# Nanobody design against a Nautiliaceae nucleotidyl transferase domain protein

A phenylalanine on a helix, flanked by isoleucine, leucine and methionine side chains, marks this site on a polymerase nucleotidyl transferase domain-containing protein from Nautiliaceae. The binder is a 125-residue nanobody. All structures and outcomes here are computer predictions, and none has been measured.

Target sequence: MSIKDEVLRYIKENKNRFEKEYGIKKIYLFGSVARGEDNENSDIDLMVEFDTDKNITIFELMMFEEEMKNKFGRKVDVATKDMLKPIVYNYVQKDLLNVK

Starting nanobody: EVQLQASGGGFVQPGGSLRLSCAASGYTDSIYAMGWFRQAPGKEREFVSAINLNDGDTTYYADSVKGRFTISRDNSKNTVYLQMNSLRAEDTATYYCAPGNLSSTYRSYRDYDYWGQGTQVTVSS

In silico complex, binder last:
Amino acid sequence: MSIKDEVLRYIKENKNRFEKEYGIKKIYLFGSVARGEDNENSDIDLMVEFDTDKNITIFELMMFEEEMKNKFGRKVDVATKDMLKPIVYNYVQKDLLNVK
Amino acid sequence: EVQLQASGGGFVQPGGSLRLSCAASGYTDSIYAMGWFRQAPGKEREFVSAINLNDGDTTYYADSVKGRFTISRDNSKNTVYLQMNSLRAEDTATYYCAPGNLSSTYRSYRDYDYWGQGTQVTVSS
Repeated sequence: MSIKDEVLRYIKENKNRFEKEYGIKKIYLFGSVARGEDNENSDIDLMVEFDTDKNITIFELMMFEEEMKNKFGRKVDVATKDMLKPIVYNYVQKDLLNVK
Repeated sequence: EVQLQASGGGFVQPGGSLRLSCAASGYTDSIYAMGWFRQAPGKEREFVSAINLNDGDTTYYADSVKGRFTISRDNSKNTVYLQMNSLRAEDTATYYCAPGNLSSTYRSYRDYDYWGQGTQVTVSS
């Protein structure tokens, strides 16, 4: 099973818990893993959208990123759309795989 | 602008306890969360614990401190505490506190660079 498939499966299996614990409404995989161009050294790149009804802090992002890092044993970078520079986001849009 | 000051460090023997304080001053109504970080010489800064002040005081802990450290706040929401029990040599570090407000300028939480003065904790026999 590819790392892409493992990441998508894990997110799907835990989507309700991620919403309850971290306030995450949507999760997208992007970058080399999403494109199937990864190797064993590739980072896992995620973009998240939060529940706008909650005061989400950077610590929810940190806890989610740490959980994913511990699960997959490699670097995980989590960002929101607003954290990505507009030009970077335009590239990312082609790669987005929505799990929810 | 908000000013955060960590205090309460000191020398303690293994198995001992300390309580750190993080006091906020200035315009504190904008603070949604406060967190503790630590850095030992020659190591990267690492997360320790945090509290979300606007969400029923939800707390977070790094795995290395769970069950030993407890984060709390006073009723005024101006001071956050870190109760550190069962201290070990590996807990030796400078401890920093920081606000947890989410900012659109961050690309990841590792870009967070708003640090004040730290307080030294030394655990040694």

Numbering is sequential along each chain and follows no antibody scheme. At the start, the binder's F37, F47, A50 and Y60 surround target F59. CDR3 covers target I58 and forms a salt bridge from R110 to target E65, while CDR1 and CDR2 meet the target's N55–T57 loop. Every replacement is in the binder, and each candidate is built on and compared with the best design so far.

1. N52T and L102W replace a CDR2 asparagine that hydrogen-bonds to the backbone of target N55 and a CDR3 leucine resting on target F50, T57 and I58. The candidate ranks worse, with no reliable pose. Threonine may be too short for the bond, or tryptophan too large for the leucine's place.

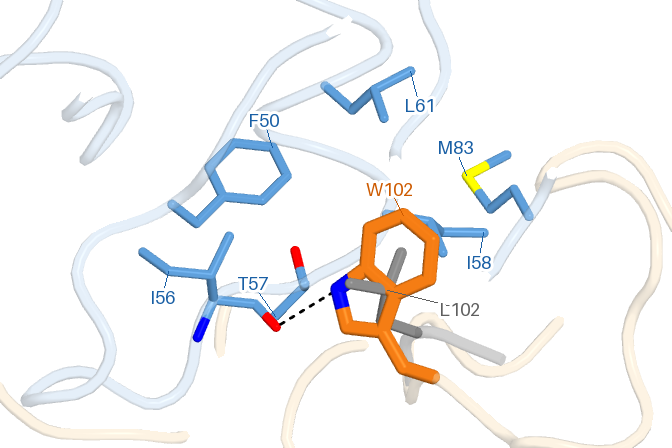
L102W near target F50, T57 and I58, with the old side chain gray, the new one orange and target residues blue. Here and below, any dashes link polar atoms that lie close in one sampled model; some don't hold up in repeat predictions, and the text doesn't count them.

2. G35P in CDR1 and S104D in CDR3 change residues that only graze target F59 and D82, respectively. This is a far poorer predicted binder, and its placement is uncertain. Proline could distort the strand beside the framework contacts, and aspartate could repel target D82.

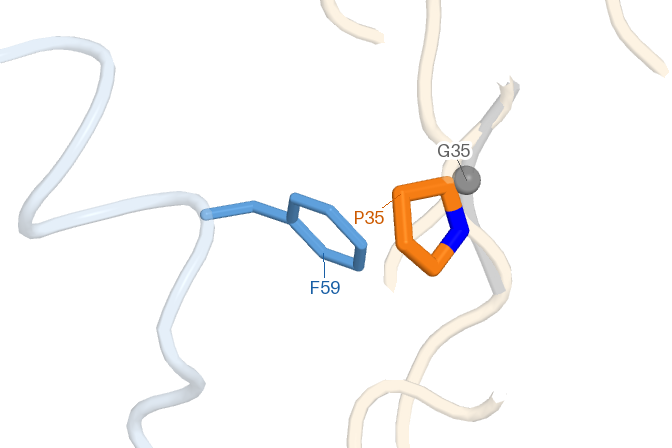
G35P beside target F59, overlaid on the earlier design's pose.

3. P99R and S104N alter two CDR3 residues, the first brushing target F59 and the second target D82. The pair ranks far worse and yields no dependable complex. Proline may help shape the base of the loop, although the asparagine could also be responsible.

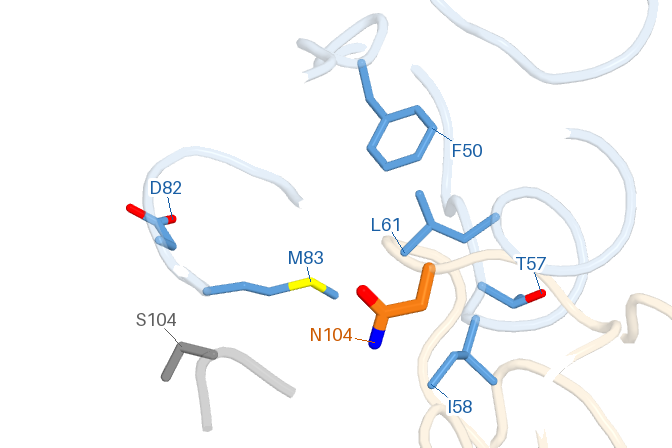
S104N near target D82 and M83, overlaid on the earlier design's pose.

4. G35S adds a small side chain at the fringe of target F59, and Y106K replaces a CDR3 ring in light contact with target I58 and M83. The result is a poorer predicted binder without a settled pose. Serine may crowd the phenylalanine, or lysine's charge may suit its nonpolar neighbors badly.

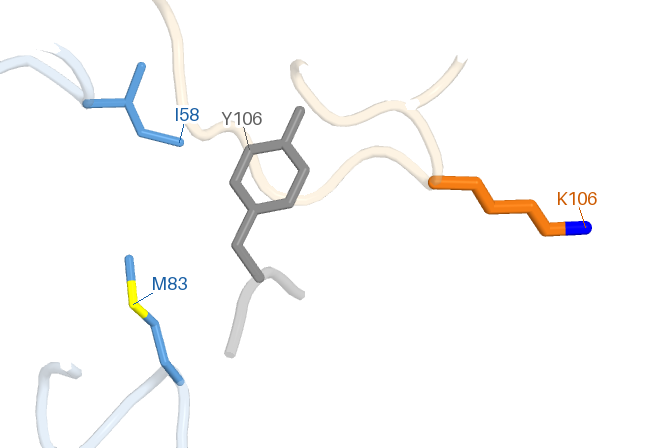
Y106K near target I58 and M83, overlaid on the earlier design's pose.

5. L102D changes the leucine against target F50, T57 and I58, while Y106W enlarges the ring skimming target I58 and M83. The candidate ranks worse and cannot be placed with confidence. Burying a carboxylate in a hydrophobic patch is a plausible cost, but tryptophan's share is unknown.

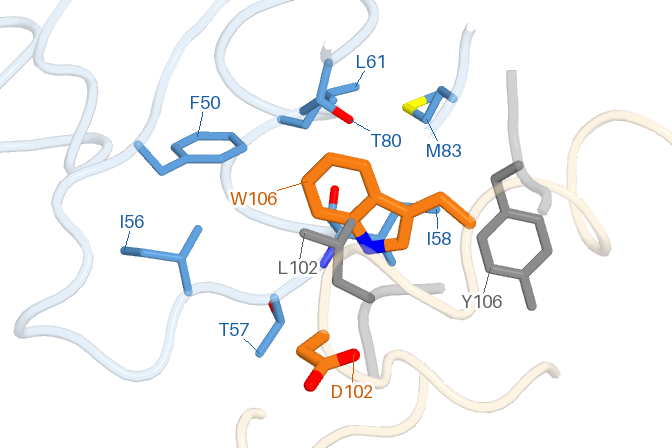
Y106W and L102D near target F50, T57, I58 and M83.

6. N54V replaces a CDR2 asparagine that just reaches target N55. It makes a poorer predicted binder, with no trustworthy pose. So faint a contact explains little, though a branched valine may fit the CDR2 turn less well than asparagine.

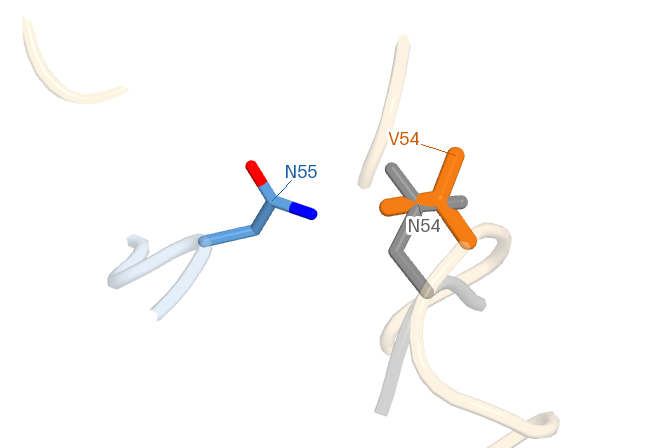
N54V beside target N55.

7. P99A removes the proline at the edge of target F59, and L102K puts a charge where leucine meets target F50, T57 and I58. Together they rank far worse, and the binding pose is unresolved. A looser loop and a buried charge are both possible causes.

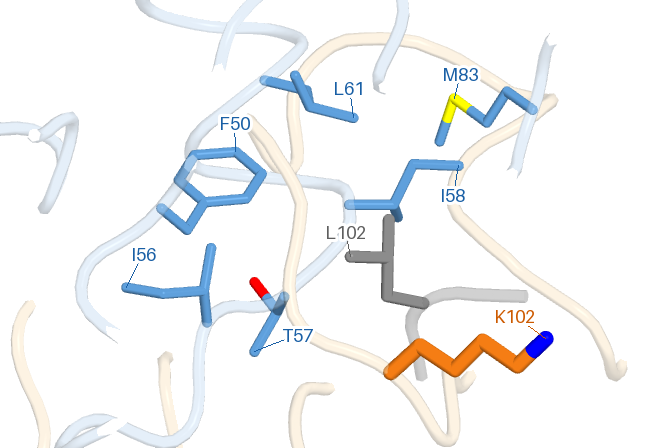
L102K near target F50, T57 and I58, overlaid on the earlier design's pose.

8. L53F changes a CDR2 residue with no steady target contact, and Y109L replaces a CDR3 tyrosine lying on target I58, M62 and E65. This candidate is a better predicted binder, and both replacements carry forward. F53 stays off the target, while L109 keeps the tyrosine's partners and adds target L61 and M83. Binder N54 gains a hydrogen bond to target N55 as N52 loses its own, and Y112 reaches target M62. Leucine probably fits the nonpolar helix face more closely, though an indirect effect of F53 remains possible.

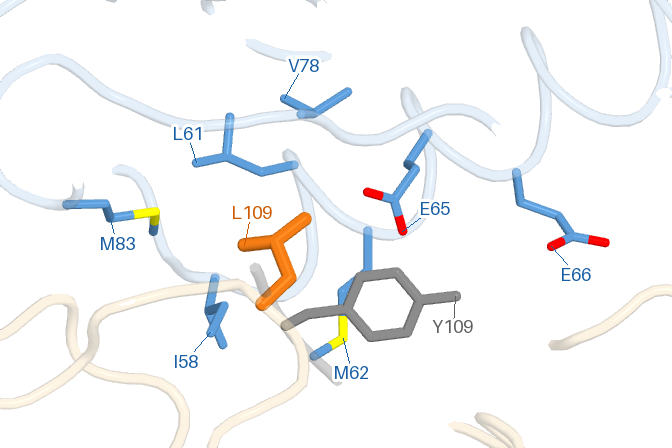
Y109L among target I58, L61, M62, E65 and M83.

9. T105Y puts a large ring at a CDR3 position that makes no lasting contact with the target. It ranks worse. The tyrosine finds no partner either, and binder L109 loses target M83, which suggests that the added bulk shifts the loop.

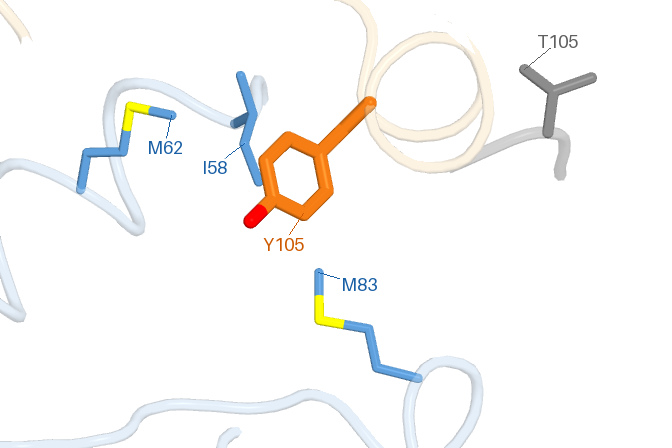
T105Y with target I58, M62 and M83, the old binder overlaid on the new pose.

10. G100W replaces the CDR3 glycine whose backbone hydrogen-bonds to that of target I58, and R107V replaces an arginine grazing target M83. The outcome is a far poorer predicted binder with no convincing pose. Such close backbone contact probably leaves no room for tryptophan, but the two changes are not separated here.

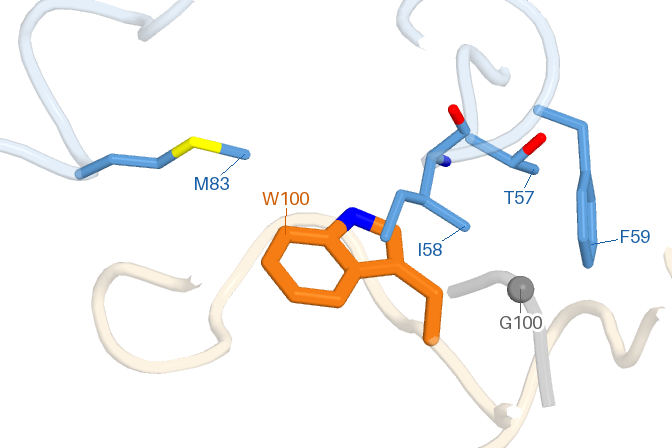
G100W near target T57, I58 and F59.

11. Y32K replaces the CDR1 tyrosine that lies against target N55 and T57. The candidate ranks better and becomes the best design so far. K32 keeps the contact with target N55 and adds a backbone hydrogen bond to it. Binder N52 now bonds to that residue too, regaining its backbone bond, while N54 lets go and L109 loses target M83. A slim, flexible side chain seems to let these polar loops meet more favorably than a ring does.

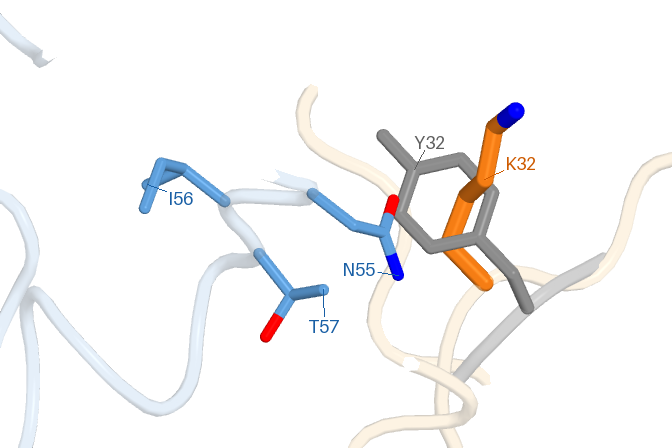
Y32K beside target N55, I56 and T57.

12. G100Y, alone, adds a ring to the glycine bonded to the backbone of target I58. It ranks far worse, and no reliable pose emerges. This isolates position 100, where a bulky side chain most likely keeps the two backbones apart.

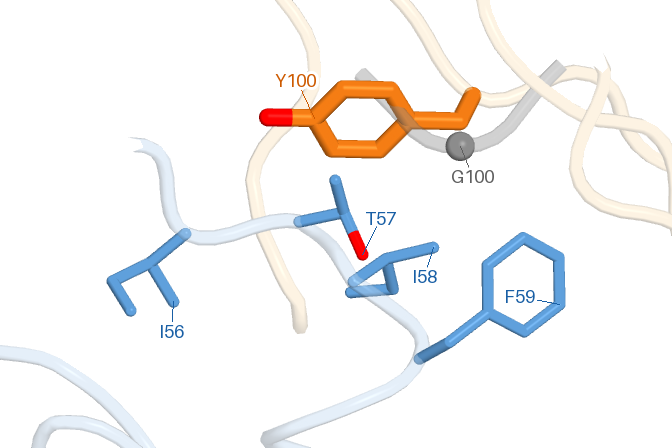
G100Y near target T57, I58 and F59.

13. S103K and Y112K bring lysines into CDR3, replacing a serine with no regular target contact and a tyrosine resting on target I58. The candidate is a poorer predicted binder. Neither lysine engages the target. Binder K32 also loses its bond to target N55, L102 leaves target I56, and R107 leaves target K85. Loss of the ring's hydrophobic cover may contribute, as may the added charge.

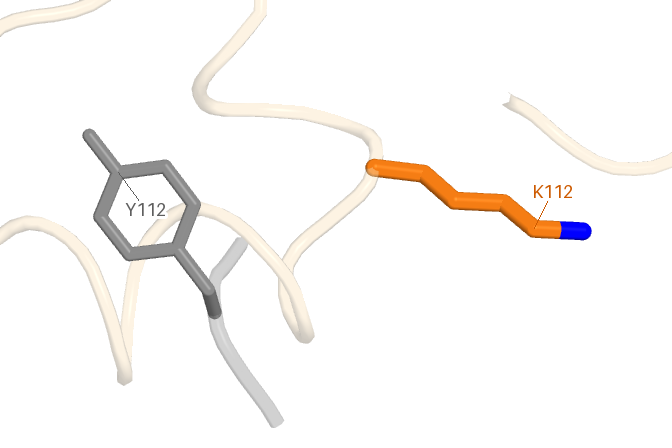
Y112K, with the old binder overlaid on the new pose and no target residue close enough to draw.

14. P99A again removes the proline bordering target F59, and R110D reverses the charge of an arginine that by now has no steady target contact. The pair ranks far worse, leaving the pose uncertain. Aspartate could repel target E65. However, every candidate lacking P99 has fared much worse, which casts suspicion on that loss without isolating it.

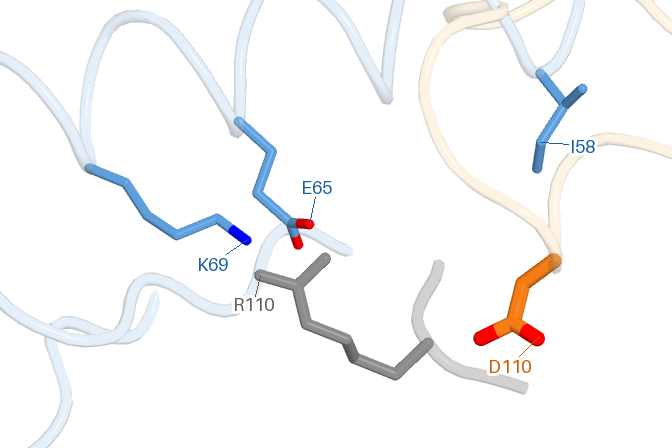
R110D near target I58, E65 and K69, overlaid on the earlier design's pose.

15. K32H replaces the lysine that touches target N55 and makes a backbone hydrogen bond to it. A poorer predicted binder results. Histidine only skims target N55 and T57, the bond is gone, and binder R107 loses target K85. As with tyrosine, a ring appears to suit this position less than a flexible chain.

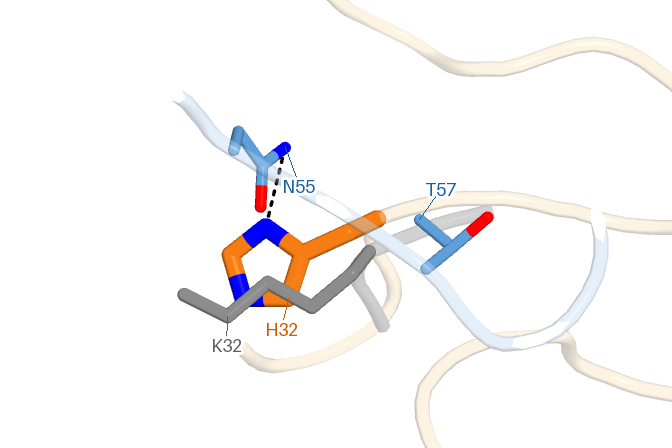
K32H beside target N55 and T57.

16. Y106T shrinks a CDR3 residue that now only brushes target M83. The candidate ranks about the same and is not carried forward. Threonine lightly touches target I58 and M83, while binder R107 loses target K85 and Y112 loses target I58. Neither the ring nor those contacts seem essential in this design.

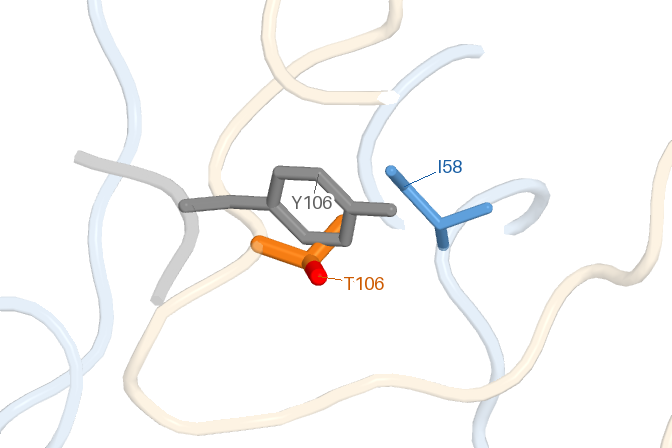
Y106T near target I58.

17. A33G removes a CDR1 methyl group pressed against target T57 and F59, and R110Y replaces the arginine that lacks a steady partner. This is a better predicted binder, and both replacements are kept. G33 only grazes the alanine's partners, Y110 brushes target M62, and binder N52 settles against target T57. Binder L102, R107 and L109 lose target I56, K85 and L61, respectively. The contacts do not clearly explain the gain or show which replacement earns it.

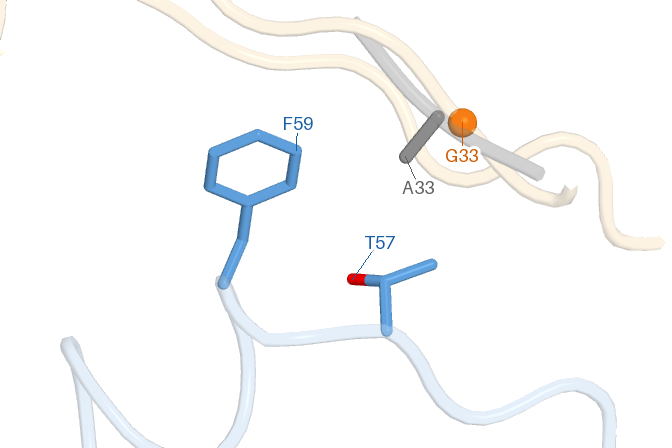
A33G beside target T57 and F59.

18. K32Y restores the original tyrosine in place of the lysine bonded to target N55, and M34I changes a CDR1 residue at the margin of target F59. The candidate ranks far worse. Y32 touches target N55 without the backbone bond, binder N52 loses a hydrogen bond to the same residue, and I34 remains marginal. This fits the earlier preference for lysine, although isoleucine may add to the drop.

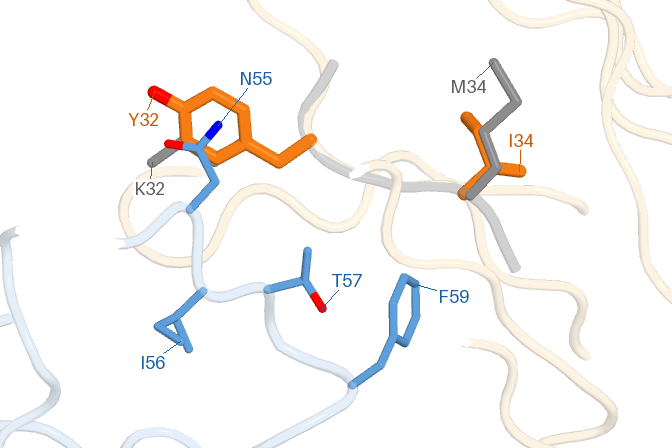
K32Y and M34I near target N55, T57 and F59.

19. G100Y changes the glycine bonded to the backbone of target I58, and Y110S trims the ring grazing target M62. The design is a far poorer predicted binder with no credible pose. G100Y was very damaging on its own, so it could account for this without any help from the serine.

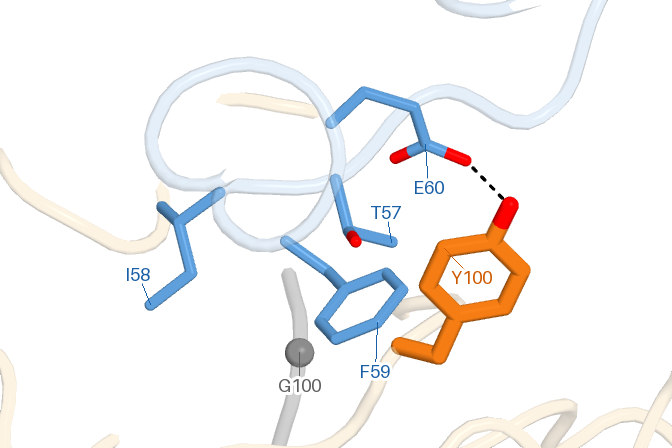
G100Y near target T57, I58, F59 and E60.

The best design overall is candidate 17, carrying Y32K, A33G, L53F, Y109L and R110Y. It ranks far better than the start, and its predicted interface is moderately confident.

Final sequence: EVQLQASGGGFVQPGGSLRLSCAASGYTDSIKGMGWFRQAPGKEREFVSAINFNDGDTTYYADSVKGRFTISRDNSKNTVYLQMNSLRAEDTATYYCAPGNLSSTYRSLYDYDYWGQGTQVTVSS

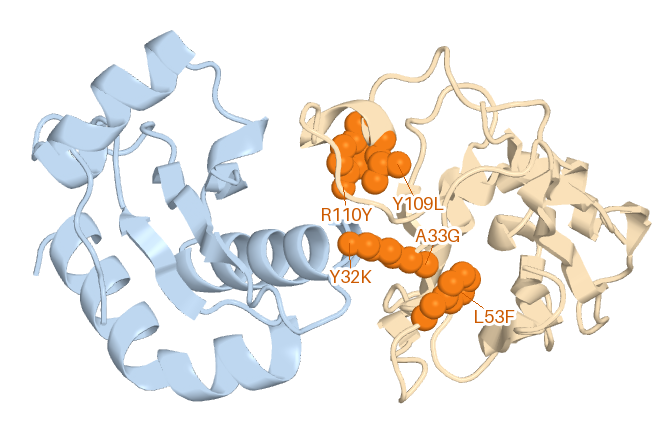
The final complex, with the target pale blue, the binder pale orange and side chains that differ from the start shown as orange spheres.

The predictions favor a binder that covers this target's hydrophobic helix and hydrogen-bonds to the loop before it. Framework F37, F47 and Y60, with A50 of CDR2, enclose target F59, and Y60 also bonds to target E60, though none of these was varied. Target I58 takes a backbone bond from G100 and nonpolar cover from leucines at 102 and 109. In the final model Y106 also lies on target I58, L61 and M83, and R107 forms a salt bridge with target E65. At target N55, the preferred partners are a flexible lysine at 32 and an asparagine at 52.

The clearest things to avoid are bulk at binder position 100, rings at 32, valine at 54 and tyrosine at 105. Replacing P99 or G35, or putting charge or tryptophan at 102, is also disfavored, but that evidence comes only from paired replacements.